Mutating a nanobody against a VOC domain-containing protein

The target is a VOC domain-containing protein.

Target sequence: MIKGFGGIFWRTRNLEAIKKWYSDVLQVEIEDWNGTVIKPQAGNETIFSFFSENDSYFPTEQQVMLNFQVYNLDETIKHLEQIGVPLAKKKESSEFGQFIWIEDPEGRLIELWEK

Starting nanobody, numbered sequentially: QVQLQESGGGLVQAGGSLRLSCAASGSISSNNYMGWYRQAPGKEREFVAGITRGGRTFYADSVKGRFTISRDNAKNTVYLQMNSLKPEDTAVYYCAVIVNFHFPAPRKLTDEYVYWGQGTQVTVSS

In silico complex, binder last:
């Protein structure tokens, strides 16, 4: 029935600021329709999962947390430093890979993951 | 509310084998992840192997090819088959279960959703 994810659509209070931030952070061109197409690459899986409303793995007032899989987390950290985006929490490592977190300009916690 | 009981540790000569078992009881959510950690004297507790309820397995690089993790979901029991043991495998081995598990979310070892057994000693003599 389901072929896969078709899109994620978010509301924003400041469209031009949010487009610039995500363009700089993700190193993608946000096109004139206010979006970009992210094509899955080899080894990329999209996780669809539900957390209990009281689980504080991410802020309980936040309904959705995006996780972007990156090629090289250390290079991503260097890039974020260069553009002035601080980490929201310390880097974590586990048997599932390496993780960092950042906050977008509207307070959304975003997870970055090297598998 | 979750109790873990390890067994199967002991003394073995280098090159030998041991099989560890860990039975979990209590309030265990269906979305759980079970695993083995170990701690040698003076060292931090380190990941050894883990397995999801669906059977997906993870191994530390130091044990790949030598150790095999498996589980019996009906008994809520996880097993660690340890072959080709080396003196550096000497440690207290701890069973752990993560309830409310969400792949790939990392949980800190002190997280409220992580439960630990009491440990079983494995000693590998040269």
């Amino acid at each position: 029935m389901i072929k896969g994810f078709g899109g994620i659509f978010w509301r924003t209070r400041n469209l031009e600021a949010i487009k610039k931030w995500y363009s700089d952070v993700l190193q993608v061109e946000i096109e004139d329709w206010n979006g970009t197409v992210i094509k899955p690459q080899a080894g990329n899986e999209t996780i669809f999962s539900f957390f209990s409303e009281n689980d504080s793995y991410f802020p309980t007032e936040q309904q959705v947390m995006l996780n972007f899989q990156v090629y090289n987390l250390d290079e991503t950290i260097k890039h974020l430093e260069q553009i002035g985006v601080p980490l929201a929490k310390k880097k974590e490592s586990s048997e599932f890979g390496q993780f960092i977190w950042i906050e977008d300009p509207e307070g959304r916690l975003i997870e970055l993951w090297e598998k | 509310q979750v109790q873990l009981q390890e067994s199967g540790g002991g003394l073995v000569q280098a090159g030998g084998s041991l099989r560890l078992s860990c039975a979990a009881s209590g309030s265990i959510s269906s979305n759980n992840y079970m695993g083995w950690y170990r701690q040698a004297p003076g060292k931090e507790r380190e990941f050894v192997a883990g397995i999801t309820r669906g059977g997906r397995t993870f191994y530390a690089d130091s044990v790949k090819g030598r150790f095999t993790i498996s589980r019996d979901n009906a008994k809520n029991t996880v097993y660690l088959q340890m072959n080709s043991l080396k003196p550096e495998d000497t440690a207290v081995y701890y069973c752990a279960v993560i309830v409310n598990f969400h792949f790939p979310a990392p949980r800190k070892l002190t997280d409220e959703y992580v439960y630990w057994g009491q440990g079983t000693q494995v000693t590998v003599s040269s």

All structures and binding outcomes here are computed predictions rather than measurements.

Here the binder mutation P104->Y sharply lowers predicted binding. In the starting design, which is the first baseline, this CDR3 proline rests against the target's I47, F99 and W113. The variant yields no reliable pose, so its contacts are unknown. Tyrosine is much bulkier and lacks the ring that restrains proline's backbone, and either difference could upset the loop. The baseline stays.

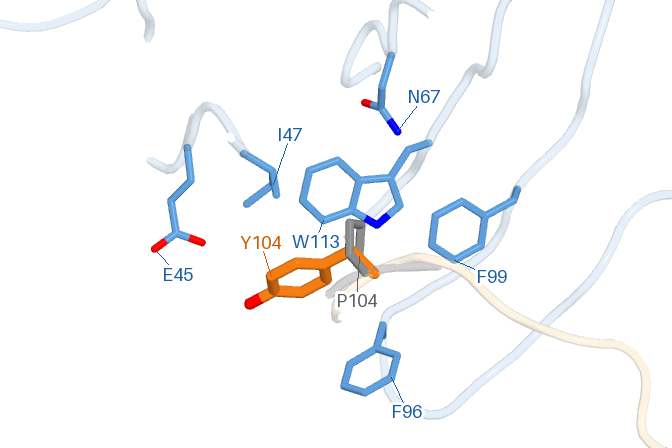
Close-up of binder mutation P104->Y, with the old side chain in gray, the new one in orange and target residues, including I47, F99 and W113, in blue. Here and below, any dashes link polar atoms that lie close in one sampled model; the text counts only contacts that most of the models share.

A quick pass on F101->I suggests a large loss of predicted binding. The binder's F101, also in CDR3, lies against the target's F96, and with isoleucine the complex cannot be modelled with confidence. A branched aliphatic side chain may be a poor substitute for a flat ring beside another aromatic. F101 is retained.

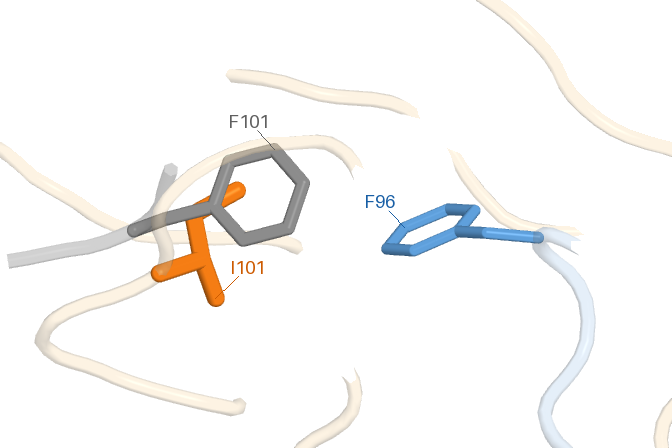
Close-up of binder mutation F101->I beside target F96.

Following P104->V, the binder is expected to hold the target far less tightly. Again no dependable pose emerges to show what becomes of the contacts with target I47, F99 and W113. Valine is hydrophobic and close to proline in size, so bulk alone is an unlikely explanation. Proline's shape or its hold on the backbone probably matters, and it stays.

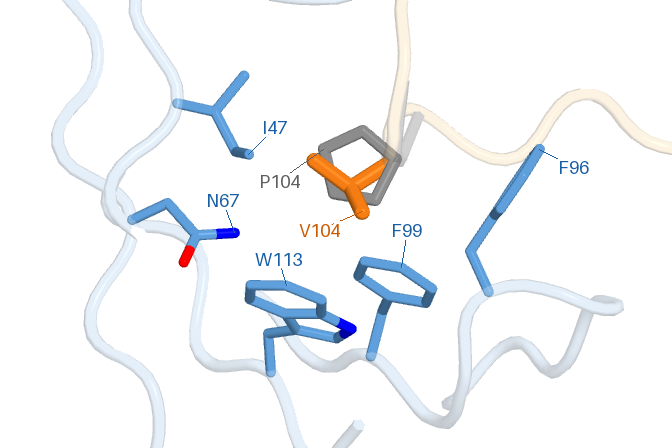
Close-up of binder mutation P104->V near target I47, F99 and W113.

With F101->W and P106->L together, binding drops, per the model. The binder's new tryptophan still meets target F96. The CDR3 proline at 106 sits against target Y57, F99 and W101, whereas leucine keeps F99, reaches E92, S93 and S94, and forms a backbone hydrogen bond with Y57. Binder A105 also picks up target F51. These added contacts bring no net gain, and the loss cannot be assigned to either mutation alone. Neither is kept.

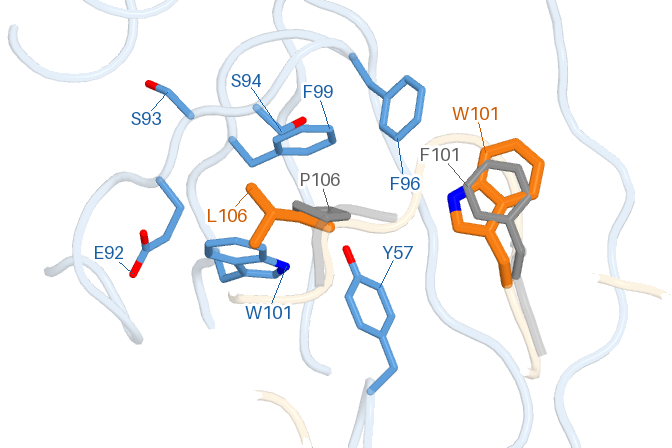
Close-up of binder mutations F101->W and P106->L among target Y57, E92, S93, S94, F96, F99 and W101.

Here F101->Y with P104->I greatly lowers predicted binding. The original residues cover target F96 and the patch of I47, F99 and W113, respectively, but the variant cannot be placed reliably. The result fits the earlier losses at binder position 104 and says little about tyrosine at 101 by itself. The baseline is unchanged.

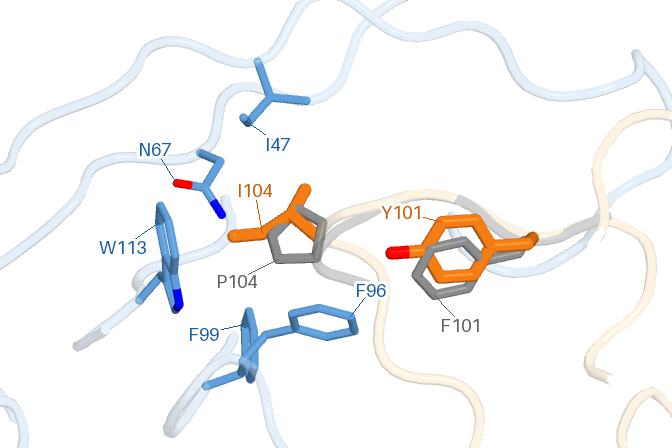
Close-up of binder mutations F101->Y and P104->I near target I47, F96, F99 and W113.

A quick look at R56->F with F58->G, both in CDR2, points to weaker predicted binding. Neither arginine nor phenylalanine at 56 makes a lasting contact with the target. The binder's F58 leans on target E95 and F96, and glycine, having no side chain, gives up both. That lost packing is a plausible cause, although the pair does not isolate it. Both mutations are dropped.

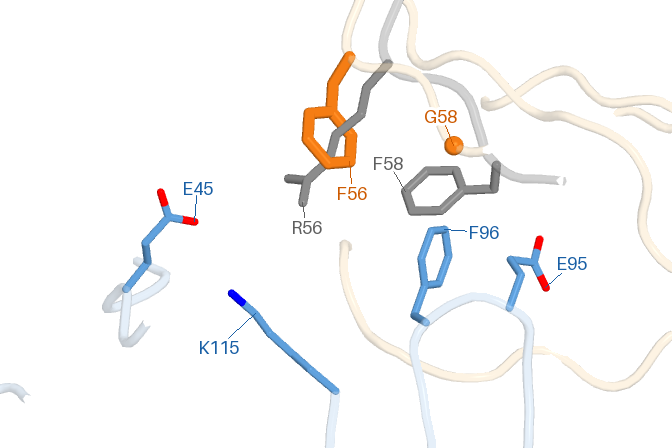
Close-up of binder mutations R56->F and F58->G near target E45, E95 and F96.

Following H102->K, the binder is predicted to bind less tightly. This CDR3 histidine hydrogen-bonds to target S49 and the backbone of F50 while resting on F51. Lysine keeps only the F51 contact, though binder Y37 gains a hydrogen bond to target E95. A compact ring with polar nitrogens seems to suit this spot better than a long, flexible cation. H102 remains.

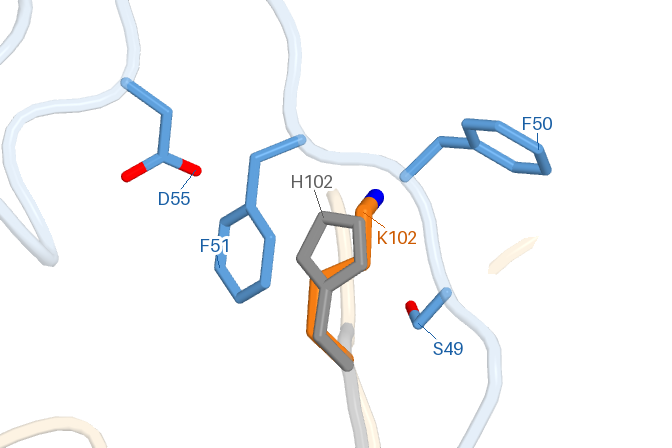
Close-up of binder mutation H102->K beside target S49, F50, F51 and D55.

With P106->F, binding rises, per the model. Phenylalanine preserves proline's packing against target F99 and W101, extends to E92, S93 and S94, and makes a backbone hydrogen bond with Y57, helped perhaps by the amide hydrogen that proline lacks. Leucine makes similar contacts but misses target W101, so the broad ring probably fills the site better. The gain comes even though binder K108 loses its salt bridge to target E92. This variant becomes the baseline.

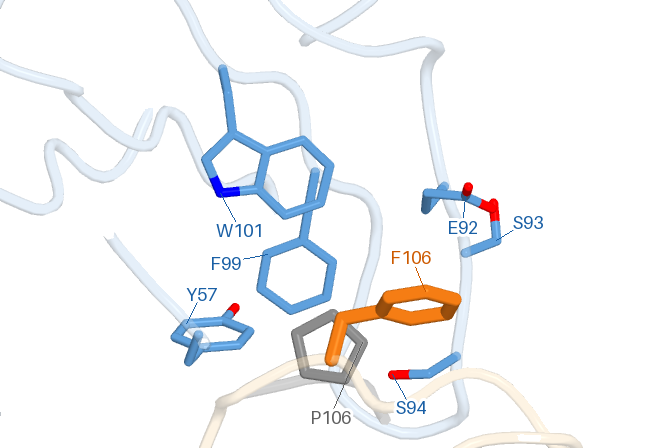
Close-up of binder mutation P106->F among target Y57, E92, S93, S94, F99 and W101.

Here P104->F lowers predicted binding by a wide margin. In the current baseline, the proline touches target F99 and W113. Phenylalanine instead contacts I47, F96, W113 and K115, while its binder neighbor F103 loses I47, F96 and W113. The new ring appears to displace that neighbor, showing how one residue can gain contacts at the loop's expense. P104 is kept.

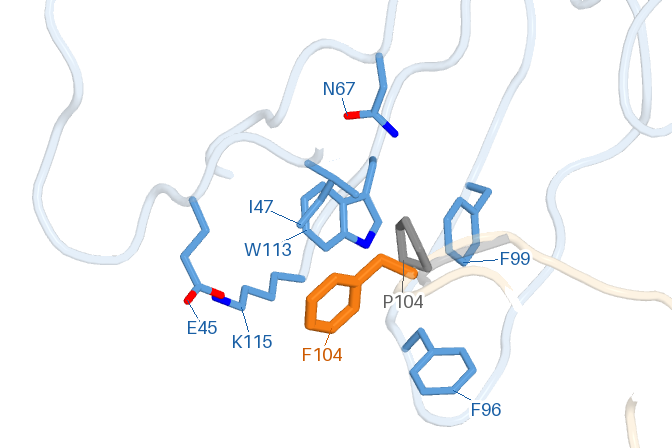
Close-up of binder mutation P104->F near target I47, F96, F99, W113 and K115.

A quick pass on F106->Y suggests little change in predicted binding. Tyrosine reproduces phenylalanine's contacts and adds a hydrogen bond to target E92. A polar group must shed water to make such a bond, which may cancel the benefit. The baseline keeps F106.

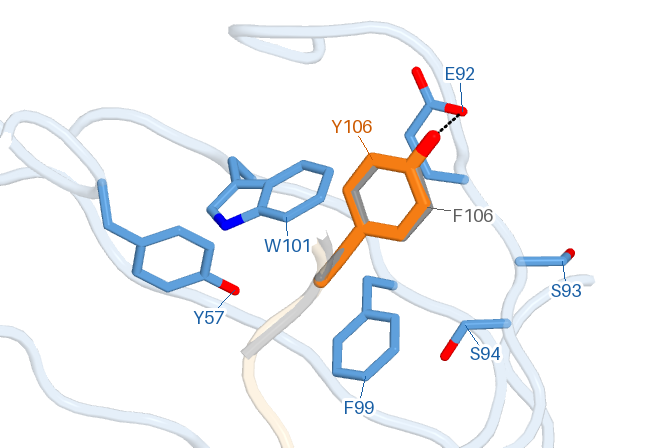
Close-up of binder mutation F106->Y among target Y57, E92, S93, S94, F99 and W101.

Following Y33->H, the binder is expected to bind much more weakly. This CDR1 tyrosine hydrogen-bonds to target E95 and packs against both E95 and F96. Histidine only grazes them, and binder F58 loses touch with E95 as well. The shorter side chain probably cannot reach far enough to engage the carboxylate. The mutation is discarded.

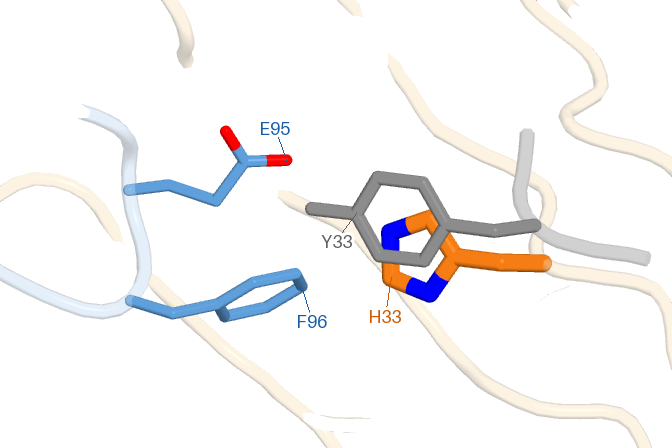
Close-up of binder mutation Y33->H beside target E95 and F96.

With R56->H, binding holds about steady, per the model. The binder's arginine only brushes target E45 in this baseline, and histidine makes no persistent contact, so there seems to be little to lose. R56 stays.

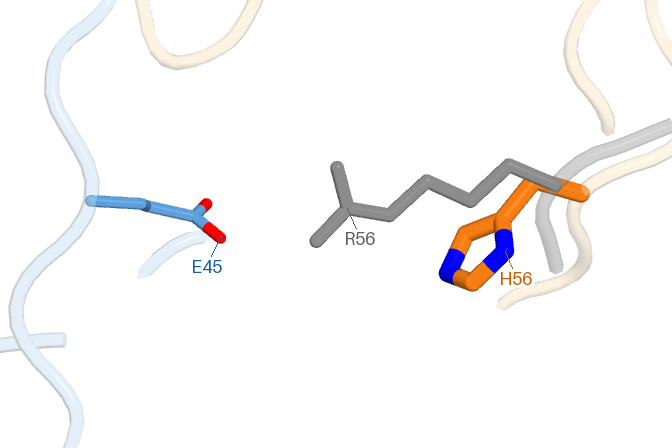
Close-up of binder mutation R56->H near target E45.

Here R56->L steeply lowers predicted binding, and the variant has no trustworthy pose. Leucine removes the same faint contact with target E45 that histidine gives up without penalty, so the contacts do not explain this result. The baseline again stands.

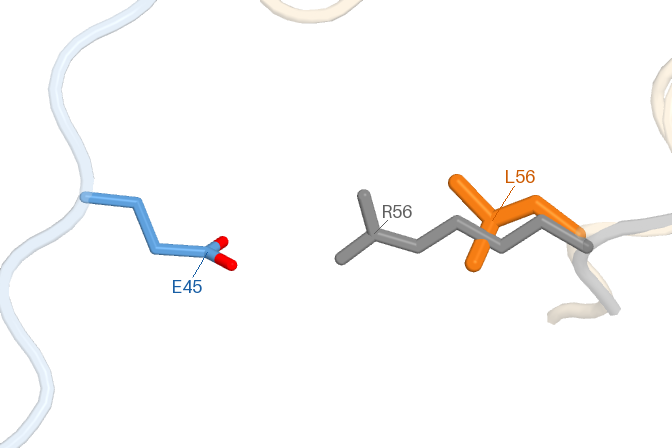
Close-up of binder mutation R56->L near target E45, with the variant laid onto the baseline's pose.

A quick look at H102->F with F103->W points to much weaker predicted binding. Phenylalanine at 102 packs against target F50 and F51 but cannot make histidine's hydrogen bond to S49. Tryptophan at 103 keeps target I47, F96 and W113 and adds K115. Around target E95, binder Y37 gains a hydrogen bond and binder F58 loses its contact. Lost polarity at 102 or extra bulk at 103 could be responsible, and neither mutation is carried forward.

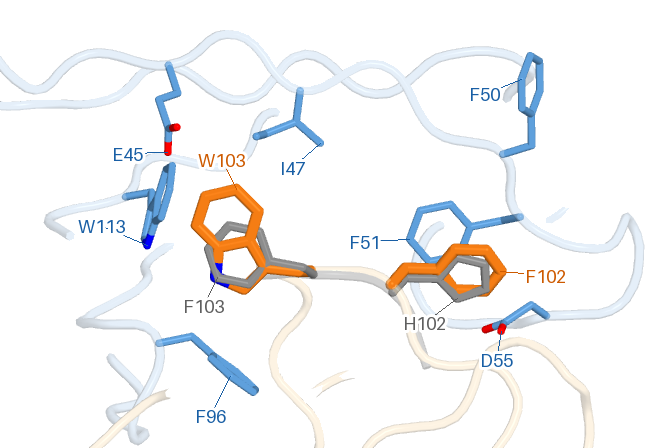
Close-up of binder mutations H102->F and F103->W near target I47, F50, F51, F96 and W113.

Following Y33->R and F103->Y, the binder is predicted to bind more tightly. Arginine at 33 trades tyrosine's hydrogen bond and packing for a salt bridge with target E95, offering reach and positive charge that histidine largely lacks. Tyrosine at 103 preserves the packing on target I47, F96 and W113 and adds a hydrogen bond to E45. Binder F58 lets go of E95, so that contact appears dispensable. Each mutation gives a target glutamate a suitable partner, but their contributions cannot be separated. Both enter the baseline.

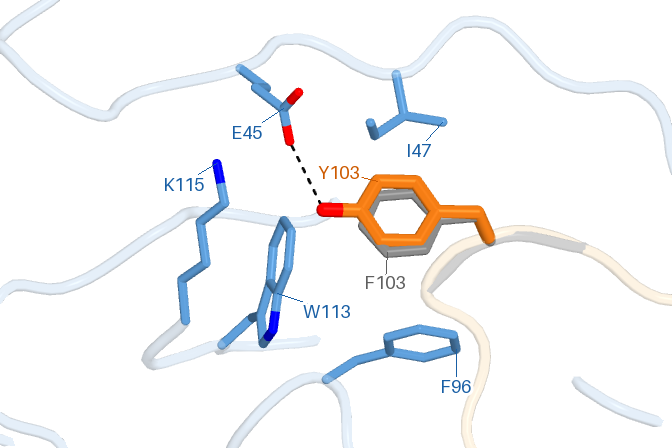
Close-up of binder mutation F103->Y, part of this variant, among target E45, I47, F96 and W113.

With I98->D, binding rises, per the model. Neither residue at this CDR3 position makes a stable contact with the target. Elsewhere, binder N100 gains a hydrogen bond to target D55, while binder R107 loses its salt bridge to D55 and H102 its hydrogen bond to target S49. The aspartate may act indirectly by reshaping the loop, but these exchanges do not clearly account for the gain. D98 joins the baseline.

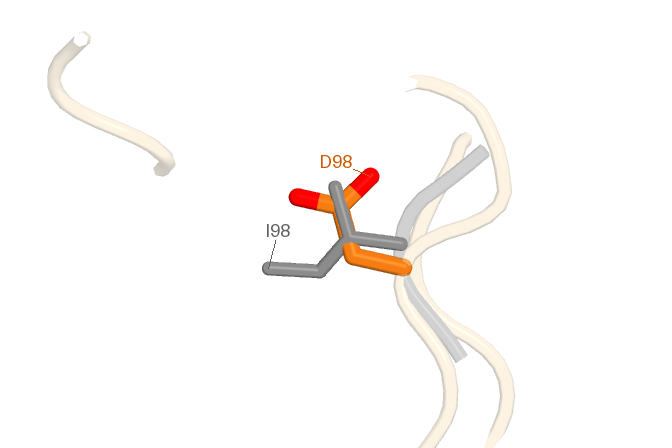
Close-up of binder mutation I98->D, with no target residue close enough to be drawn.

Here F106->R lowers predicted binding. Arginine retains phenylalanine's contacts and adds a salt bridge with target E92 and a hydrogen bond to the backbone of S93. Binder P104 and A105 gain contacts with target F99 and F51, respectively, and binder R107 recovers its salt bridge to D55. The interface looks richer, yet tucking a flexible, charged side chain against target F99 and W101 may cost more than the new bonds repay. F106 is retained.

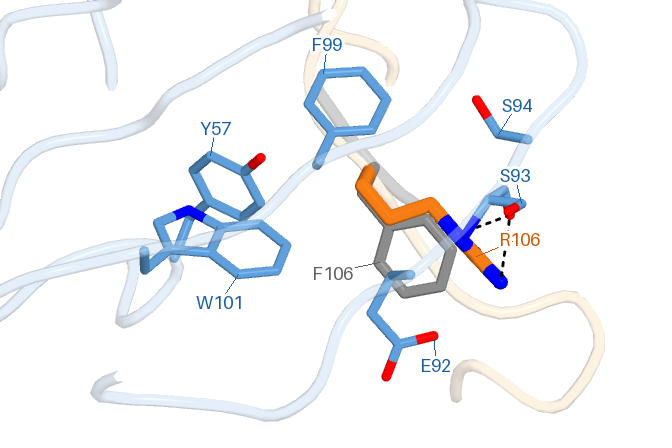
Close-up of binder mutation F106->R among target Y57, E92, S93, S94, F99 and W101.

The best design overall carries Y33->R, I98->D, F103->Y and P106->F. Its predicted binding is far better than that of the starting nanobody, and its interface is modelled with confidence.

Final sequence: QVQLQESGGGLVQAGGSLRLSCAASGSISSNNRMGWYRQAPGKEREFVAGITRGGRTFYADSVKGRFTISRDNAKNTVYLQMNSLKPEDTAVYYCAVDVNFHYPAFRKLTDEYVYWGQGTQVTVSS

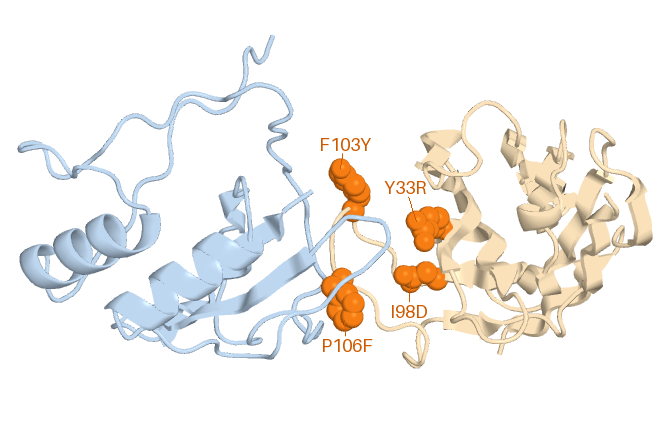
The whole final complex, with the target in pale blue, the binder in pale orange and side chains that differ from the start as orange spheres.

The predictions favor a binder whose CDR3 covers the target's hydrophobic residues with well-fitted rings. Binder F101 lies against target F96, and Y103 and P104 share I47, F96 and W113. Position 104 favors proline, since every variant replacing it fares far worse. Position 106 favors an uncharged aromatic, phenylalanine or tyrosine, spanning target F99, W101 and the stretch from E92 to S94, with a backbone hydrogen bond to Y57. At 102, histidine combines packing on target F51 with a hydrogen bond to the backbone of F50.

Around this core, the predictions favor polar partners for the target's acidic residues. In the final model, binder R33 forms a salt bridge with target E95, binder Y103 and R56 engage E45, and binder N100 hydrogen-bonds to D55. Binder F47 and F58 add packing on target E95 and F96, respectively, and aspartate is preferred to isoleucine at binder position 98 despite making no direct contact.

The changes to avoid, on these predictions, are replacing the binder's P104 or placing histidine at 33, leucine at 56, isoleucine at 101, lysine at 102 or arginine at 106. Extra contacts alone are a poor guide, and the predictions favor side chains that suit their patch of the target while leaving their neighbors' packing intact.